# Fitting a nanobody to a GNAT acetyltransferase

The target is a GNAT-family acetyltransferase from Lentilactobacillus kisonensis. The binding site spans two helical segments and neighbouring loops, including the C-terminal tail. All structures and binding outcomes here come from computation rather than experiment.

Target sequence: MKAPAFKEFTNQLDTVTTDGFIFEWQVNDPRERIVGLLIDGKVVGLVKFSREFSSRYNRIESIEVMKEYQGQGYGAMLMAFVMMDSFSNDGFEGFVALTSKSDGTENFYLHLGAKQRTKQLMIFDTEASQYVVSKYLPNGGIFK

Starting nanobody: EVQLVESGGGLVQAGGSLRLSCVASGIDIRNKFMAWYRQPPGNERDWVATIVGRLTMYADSVKGRFTVSRDNAKNTLYLQMNSLEPEDTATYYCWDFYRNIWGQGTLVTVSS

Co-folded model of the target and the binder:
């Protein structure tokens, strides 16, 4: 099985098909970045995130894995990418935060080690992010 | 031009130690996602160790024996290799994740 690959689509969304994705994928803020996970050359998942330098963490806006590819750890690999990016920014220390939607996705984040700080706010601290990265992308994968 | 240049390889007896260096030019490697890989003779490149910010990670085969580190002032990545075994014989490569840039490699030979 080929290693997973990551590619930035922030300014190249017209080069990726959105068939199989439910969310509307676009950049709404100049700080947002969109990264795709490719399996055998096919984009099977997307994550949109921003780097919040004032508070030193990465914020995930959206994450989606195509339905037929769910349950295979690809969502966790996309999370691991954002966490590694957090570690690569001075002072961020792997912190990643997101707003949970009451649609069942909060259980996915809790399973990965997120802590629920409010009804809507979930946070991965340094230790949680280190665990996810070590488990799902210990060698970083491939960036295209 | 971005360049990674490894050095410090050589012949060493089993149980010995070596420190490999990877000097980066044309890029600032502070906090960057960097790794060491190795290619044993006749085999594919294997992951050895990763450093990103202060996070370090190691392949099981080297954990406890190898340490990856970075000197920001010298723009240099290091791999300290202790308790070397013949199975550690390989060409060792420094790698930058986001640019997908490899060094030319430095050969480490561990004799029994």
């Amino acid at each position: 099985m080929k290693a997973p690959a990551f590619k930035e689509f922030t300014n190249q969304l017209d080069t990726v098909t959105t068939d199989g994705f439910i969310f509307e994928w676009q950049v709404n803020d100049p700080r947002e970045r969109i990264v795709g996970l490719l399996i055998d050359g096919k984009v099977v998942g997307l994550v949109k995130f921003s780097r919040e330098f004032s508070s030193r963490y990465n914020r995930i806006e959206s994450i989606e894995v195509m339905k037929e590819y769910q349950g295979q750890g690809y969502g966790a690999m996309l999370m691991a990418f954002v966490m590694m990016d957090s570690f690569s920014n001075d002072g961020f220390e792997g912190f990643v935060a997101l707003t949970s939607k009451s649609d069942g996705t909060e259980n996915f984040y809790l399973h990965l080690g997120a802590k629920q700080r409010t009804k809507q706010l979930m946070i991965f601290d340094t230790e949680a992010s280190q665990y996810v990265v070590s488990k799902y992308l210990p060698n970083g994968g491939i960036f295209k | 031009e971005v360049q990674l240049v490894e050095s410090g390889g050589g012949l060493v007896q089993a149980g010995g130690s070596l420190r490999l260096s990877c000097v980066a030019s044309g890029i600032d490697i502070r906090n960057k996602f960097m790794a060491w890989y190795r290619q044993p003779p006749g085999n594919e490149r294997d992951w050895v160790a990763t450093i990103v910010g202060r996070l370090t990670m190691y392949a099981d085969s080297v954990k406890g024996r190898f340490t990856v580190s970075r000197d920001n002032a010298k723009n240099t990545l290091y791999l300290q290799m202790n308790s070397l075994e013949p199975e550690d014989t390989a060409t060792y490569y420094c790698w930058d994740f986001y640019r997908n840039i490899w060094g030319q490699g430095t050969l480490v030979t561990v004799s029994s």

Numbering is sequential along each chain, and residues belong to the nanobody unless marked as the target's. Target F81, M84, F87 and S88 lie on one helical segment, target Q130, V133 and S134 on the other, and target L137 to F143 in the tail. Each mutant is made from, and compared with, the incumbent, the best design so far.

## CDR3 and the target's aromatic residues

In CDR3, Y98 rests against target F81 and F143 and hydrogen-bonds to target D85. What does Y to F at position 98 do?

The mutant scores far below the incumbent, and no reliable bound structure emerges. Only a hydroxyl has gone, which suggests that a polar group on this ring matters beside target D85.

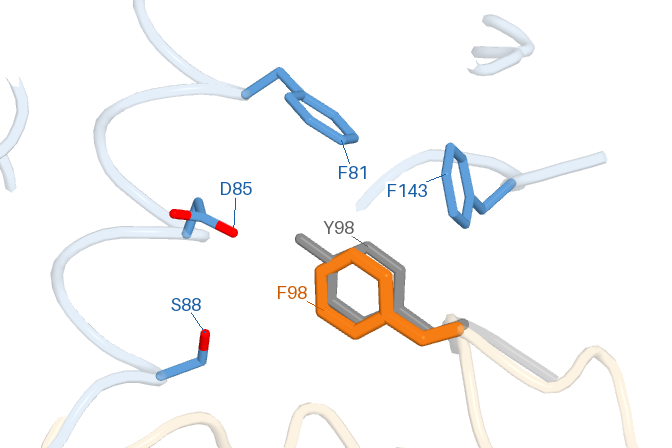
Y to F at position 98, with the old side chain gray, the new one orange, and target F81, D85 and F143 blue. Each close-up shows one of several predicted models, with close polar atoms joined by dashes; only those that persist from model to model count as bonds in the text.

L55 in CDR2 touches target F87, Q130 and V133, while F97 in CDR3 touches target F81, G140, I142 and F143. What follows from L to F at position 55 with F to N at position 97?

Predicted affinity decreases sharply, and the nanobody's placement becomes uncertain. Losing the broad contact of F97 may be costly, but neither substitution is tested alone.

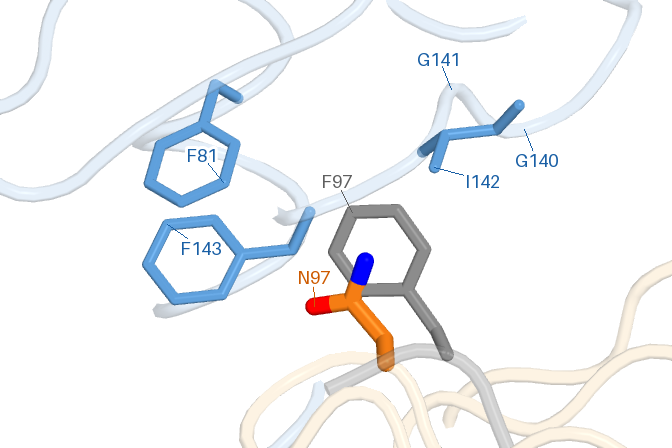
F to N at position 97, beside target F81 and G140 to F143.

Suppose L to F at position 55, facing target F87, is paired with Y to F at position 98, facing target D85. How does that fare?

This mutant is predicted to bind much more weakly, with no dependable arrangement on the target. The loss already seen with F98 alone could account for it.

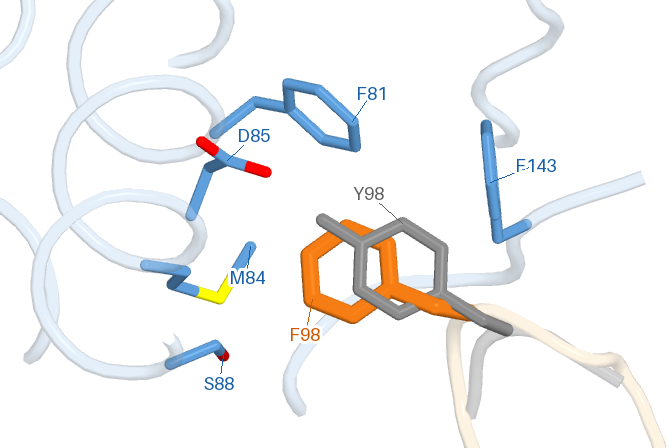
Y to F at position 98, near target F81, M84, D85 and F143.

F33 in CDR1 lies against target M84 and G140, and Y98 still bonds to target D85. What about F to Q at position 33 with Y to H at position 98?

Predicted affinity increases, and both substitutions are kept. Q33 retains target M84 and hydrogen-bonds to the backbone of target G140, which a phenyl ring cannot do. V52 and M57 also reach target M84, and F97 reaches target G141. H98 only grazes target F143, so the bond to target D85 is dispensable here. The credit cannot be divided between the two.

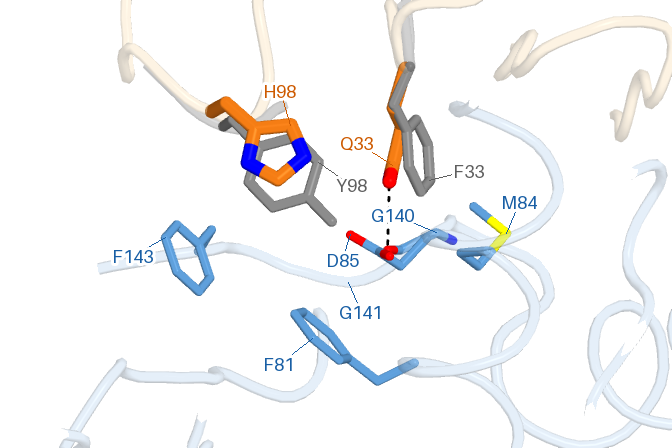
Y to H at position 98 and F to Q at position 33, with target M84, D85, G140 and F143.

## CDR2 and the helices

M57 in CDR2 now contacts target M84, V133 and P138. How does M to L at position 57 compare?

It scores above the incumbent and replaces it. L57 touches only target S134, so the contacts do not readily explain the gain; perhaps a compact, less flexible side chain fits more easily.

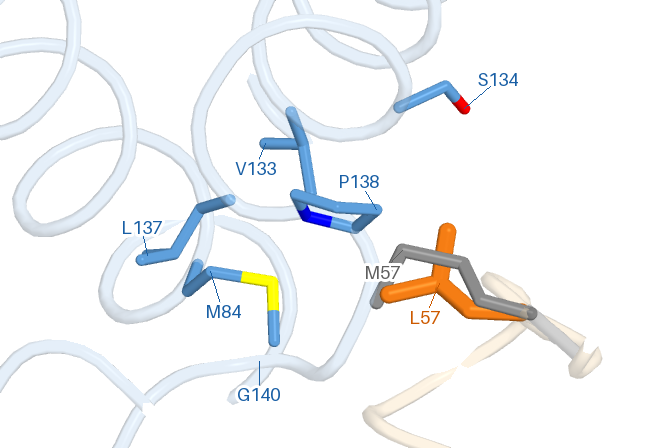
M to L at position 57, among target M84, V133, S134 and P138.

N31 in CDR1 meets target S88, and L57 meets target S134. What comes of N to M at position 31 with L to N at position 57?

The pair is predicted to bind more weakly. M31 keeps target S88, and N57 hydrogen-bonds to target S134 and touches target P138, but H98 loses target F143. The new bond may not repay the cost of removing water from an amide, although M31 could also be responsible.

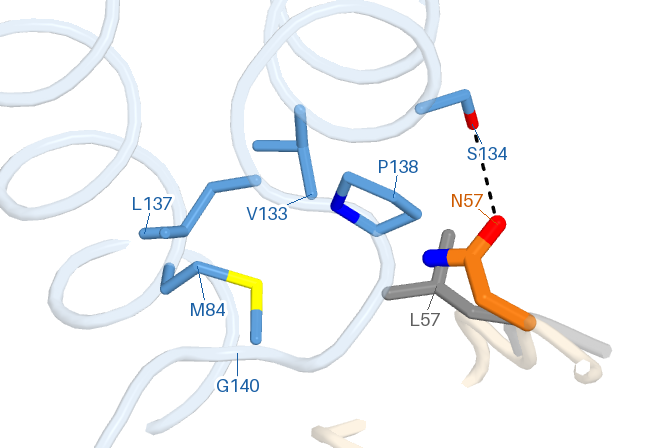
L to N at position 57, near target S134 and P138.

G53 in CDR2 just brushes target F87, while L55 sits against target F87, Q130 and V133. What happens with G to L at position 53 and L to M at position 55?

Predicted affinity decreases greatly, leaving no trustworthy model of the complex. The loop may need glycine's small size or flexibility, though M55 cannot be excluded as the cause.

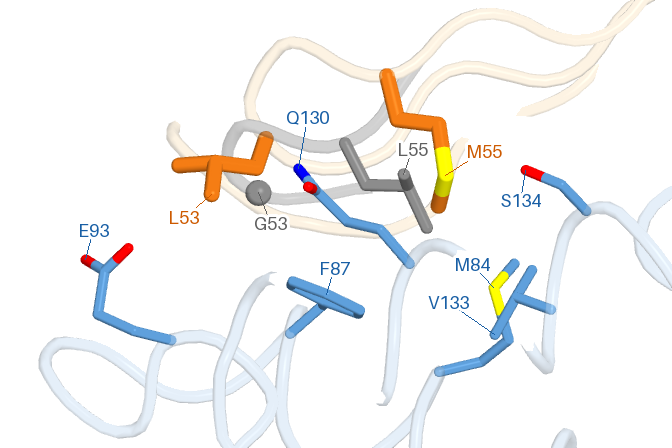
L to M at position 55 and G to L at position 53, with target F87, Q130 and V133.

L55 keeps those neighbours, and F97 touches target F81, G141, I142 and F143. With Q33, L57 and H98 in place, what do L to F at position 55 and F to N at position 97 do?

This time the mutant is predicted to bind more tightly and becomes the incumbent. The larger F55 adds target M84 to leucine's contacts. N97 hydrogen-bonds to the backbone of target G141 and F143, and Q33 gains a bond to that of target G141. The two amides plausibly hold the tail together, which could explain why the same pair fares differently in the starting design.

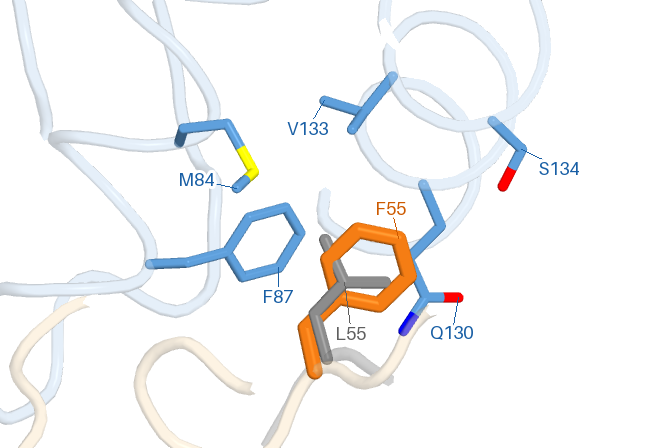
L to F at position 55, among target M84, F87, Q130 and V133.

## The acidic rim and the tail backbone

N31 touches target S88, and R54 in CDR2 forms a salt bridge with target E93. How do N to D at position 31 and R to Q at position 54 perform?

Together they score far below the incumbent. D31 sits near the likewise negative target D90, Q54 makes no lasting contact, and Q33 loses its bond to target G141. Repulsion and the missing salt bridge may both contribute.

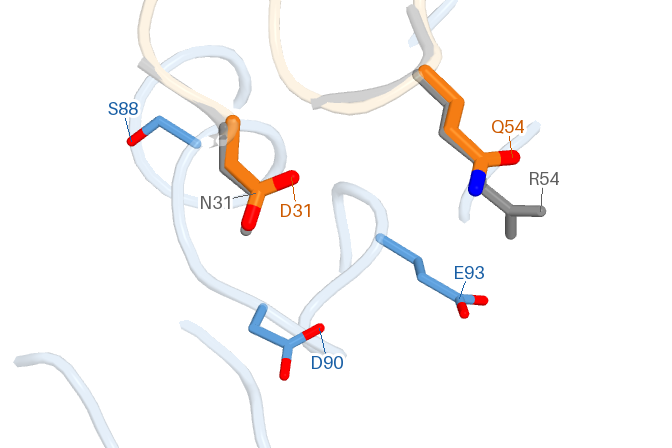
N to D at position 31 and R to Q at position 54, with target S88, D90 and E93.

Q33 bonds to the target backbone at G140 and G141, and N97 does so at target G141 and F143. What about Q to N at position 33 with N to M at position 97?

Predicted affinity decreases steeply. The nanobody shifts: the shorter N33 bonds to the backbone of target M84, while M97 leans on target M84 and G140. New bonds from Y37 and T50 to the tail apparently cannot replace those lost.

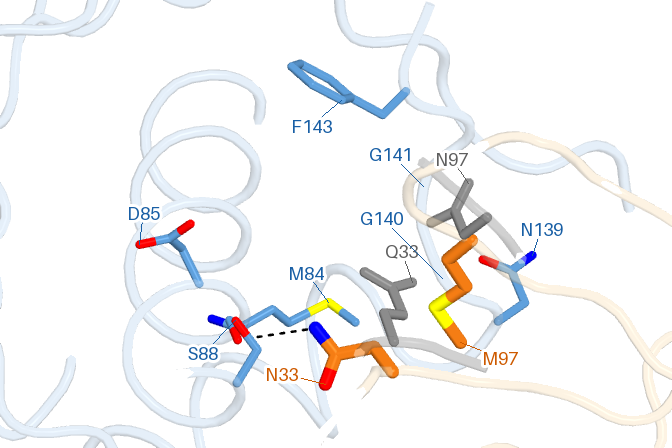
Q to N at position 33 and N to M at position 97, with target M84, G140, G141 and F143.

N31 meets target S88, V52 in CDR2 meets target M84, F87 and S88, and L57 meets target S134 and N139. What results from N to K at position 31, V to P at position 52 and L to K at position 57?

Binding is predicted to be far weaker, with no settled placement. Proline might distort CDR2, or lysine might bury a charge, but these effects cannot be separated.

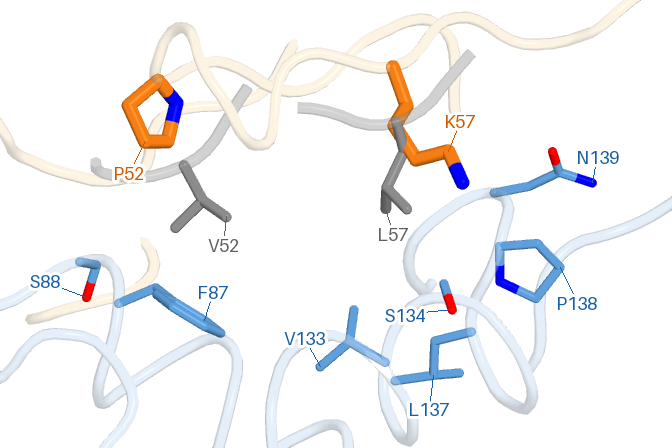
L to K at position 57 and V to P at position 52, near target F87, S88, S134 and N139.

F55 covers target M84, F87, Q130 and V133, while N97 holds the tail backbone. How does F to V at position 55 fare with N to M at position 97?

The mutant scores far below the incumbent. V55 reaches only target F87 and Q130, M97 touches target I142 and F143 without hydrogen bonds, and Q33 loses target G141. Added contacts from N31 and R54 seem insufficient to compensate.

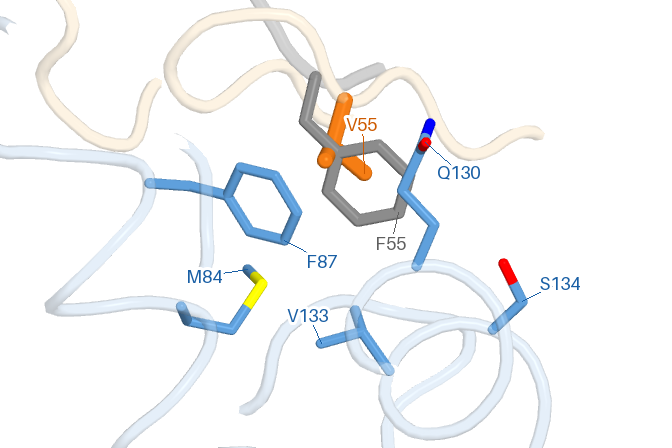
F to V at position 55, beside target M84, F87, Q130 and V133.

With N31 against target S88 and N97 bonded to target G141 and F143, what do N to A at position 31 and N to D at position 97 bring?

A large decrease in predicted affinity follows, and the bound geometry is unresolved. Aspartate resembles asparagine in shape but cannot donate hydrogen bonds to backbone carbonyls, a plausible cause, though A31 may contribute.

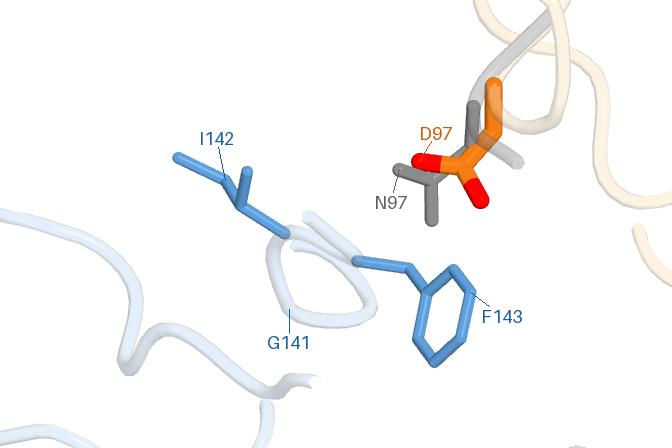
N to D at position 97, alongside target G141, I142 and F143.

N31 touches target S88, L57 target S134 and N139, and H98 target F143. What about N to R at position 31, L to M at position 57 and H to F at position 98?

This mutant is predicted to bind far more weakly. R31 touches target D90, M57 reaches target M84, V133 and P138, and F98 keeps target F143. However, the bonds from Q33 to target G141 and from N97 to target F143 disappear, which may outweigh the added packing.

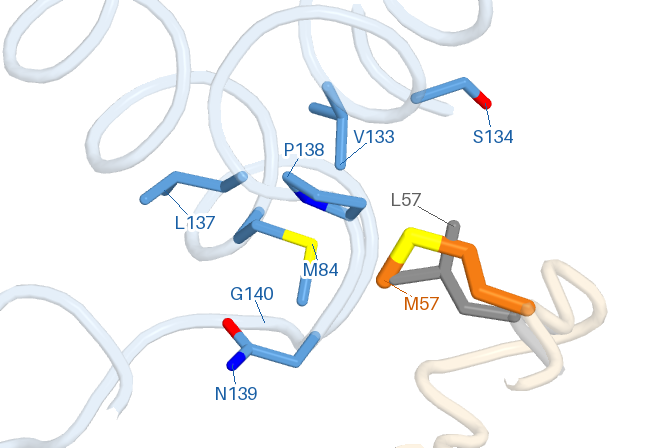
L to M at position 57, with target M84, V133 and P138.

L57 lies by target S134 and N139, and N97 bonds to the tail. What is the effect of L to W at position 57 with N to D at position 97?

Predicted affinity decreases markedly, and the complex cannot be modelled reliably. Tryptophan may be too bulky, and aspartate again removes a hydrogen-bond donor.

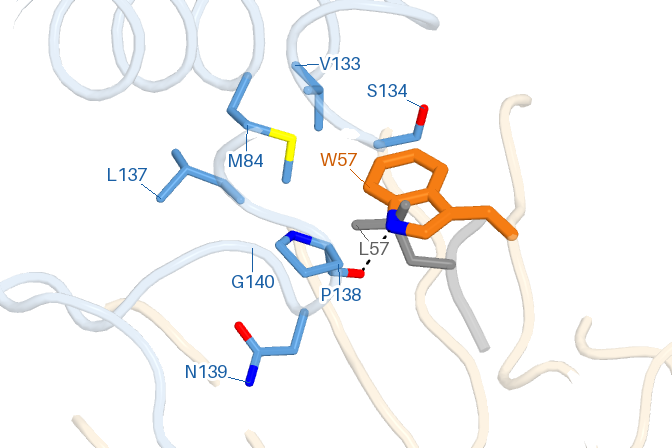
L to W at position 57, near target S134, P138 and N139.

## Around the edges of the CDRs

N100 in CDR3 has no persistent contact with the target. Does N to D at position 100 matter?

It scores far below the incumbent. D100 has no stable partner either, so the contacts leave this result unexplained.

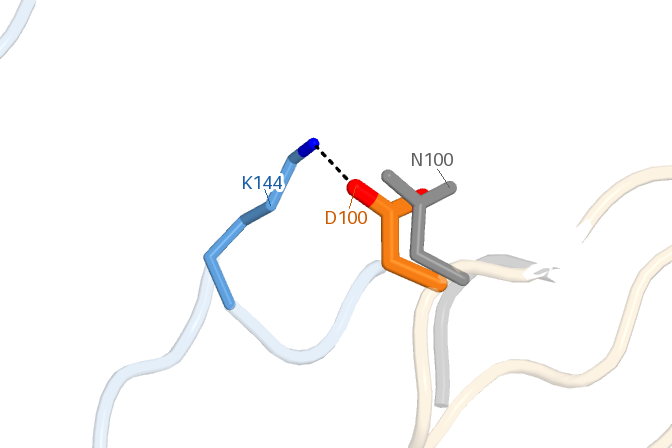
N to D at position 100, with target K144.

T50 in CDR2 hydrogen-bonds to the backbone of target N139, F55 spans both helices, and H98 touches target F143. What follows from T to L at position 50, F to Q at position 55 and H to R at position 98?

Much weaker binding is predicted. L50 trades its hydrogen bond for contact with target M84 and N139, Q55 touches target F87 and bonds to target Q130, and R98 approaches the positive target R51. Q33 and N97 also lose bonds to the tail. Repulsion and lost backbone bonding are both plausible causes.

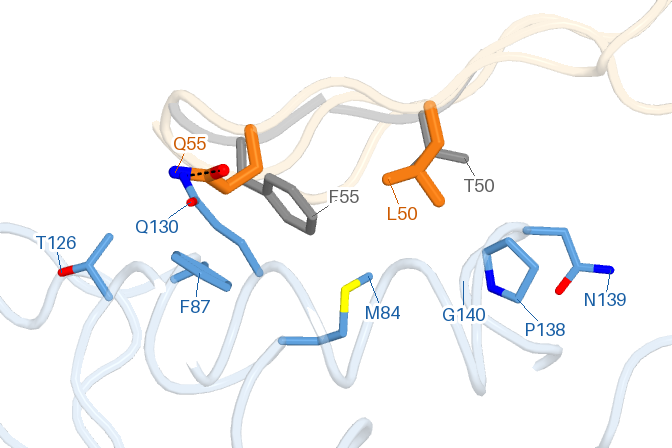
F to Q at position 55 and T to L at position 50, with target M84, F87, Q130 and N139.

R54 pairs with target E93, whereas D28 in CDR1 and T56 in CDR2 have no regular target partner. What do D to S at position 28, R to K at position 54 and T to P at position 56 do?

Predicted affinity increases, and all three are kept. None of the new residues holds a target contact, and F55 loses target M84, but R30 gains a salt bridge with target D90. Removing a nearby negative charge may free R30, or proline may stiffen CDR2; no substitution can be credited alone.

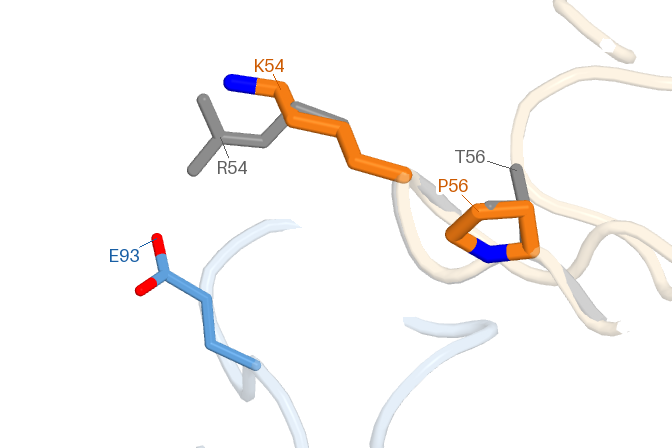
R to K at position 54 and T to P at position 56, with target E93.

## The whole interface

This last mutant is the best overall. It scores far above the starting nanobody, and its interface is predicted with confidence.

Final nanobody: EVQLVESGGGLVQAGGSLRLSCVASGISIRNKQMAWYRQPPGNERDWVATIVGKFPLYADSVKGRFTVSRDNAKNTLYLQMNSLEPEDTATYYCWDNHRNIWGQGTLVTVSS

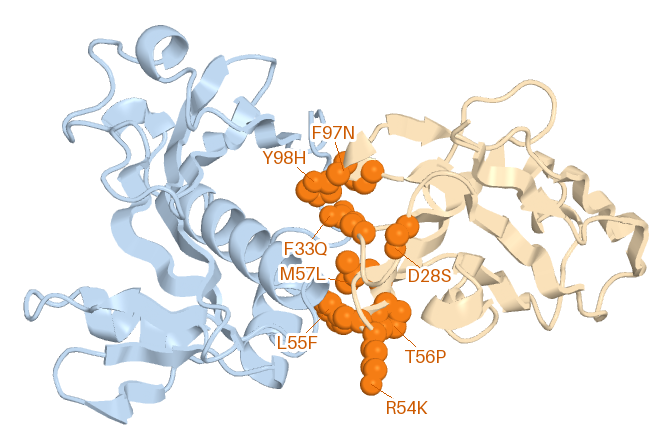
The final complex, with the target pale blue, the nanobody pale orange and side chains that differ from the start as orange spheres.

Along the target's tail, the predictions favor neutral side chains that hydrogen-bond to backbone: Q33 to target G140 and G141, N97 to target G141 and F143, and T50 to target N139. Rings flank these bonds, with W47 on target P138 and N139, W95 on target I142, and the polar H98 on target F81 and F143.

Against the helices, they favor fitted hydrophobic side chains: a small V52 on target M84, F87 and S88, an aromatic F55 on target F87, Q130 and V133, and a compact L57 on target V133 and S134. The F55 and N97 pair helps only in the background containing Q33, L57 and H98. At the rim, positive R30 and neutral N31 complement target D90.

The predictions disfavor F98 and D100 individually. Evidence from combined substitutions, which is less certain, also argues against acids at positions 31 and 97, methionine at 97, arginine at 98, bulky or charged residues at 57, and replacing V52 or G53.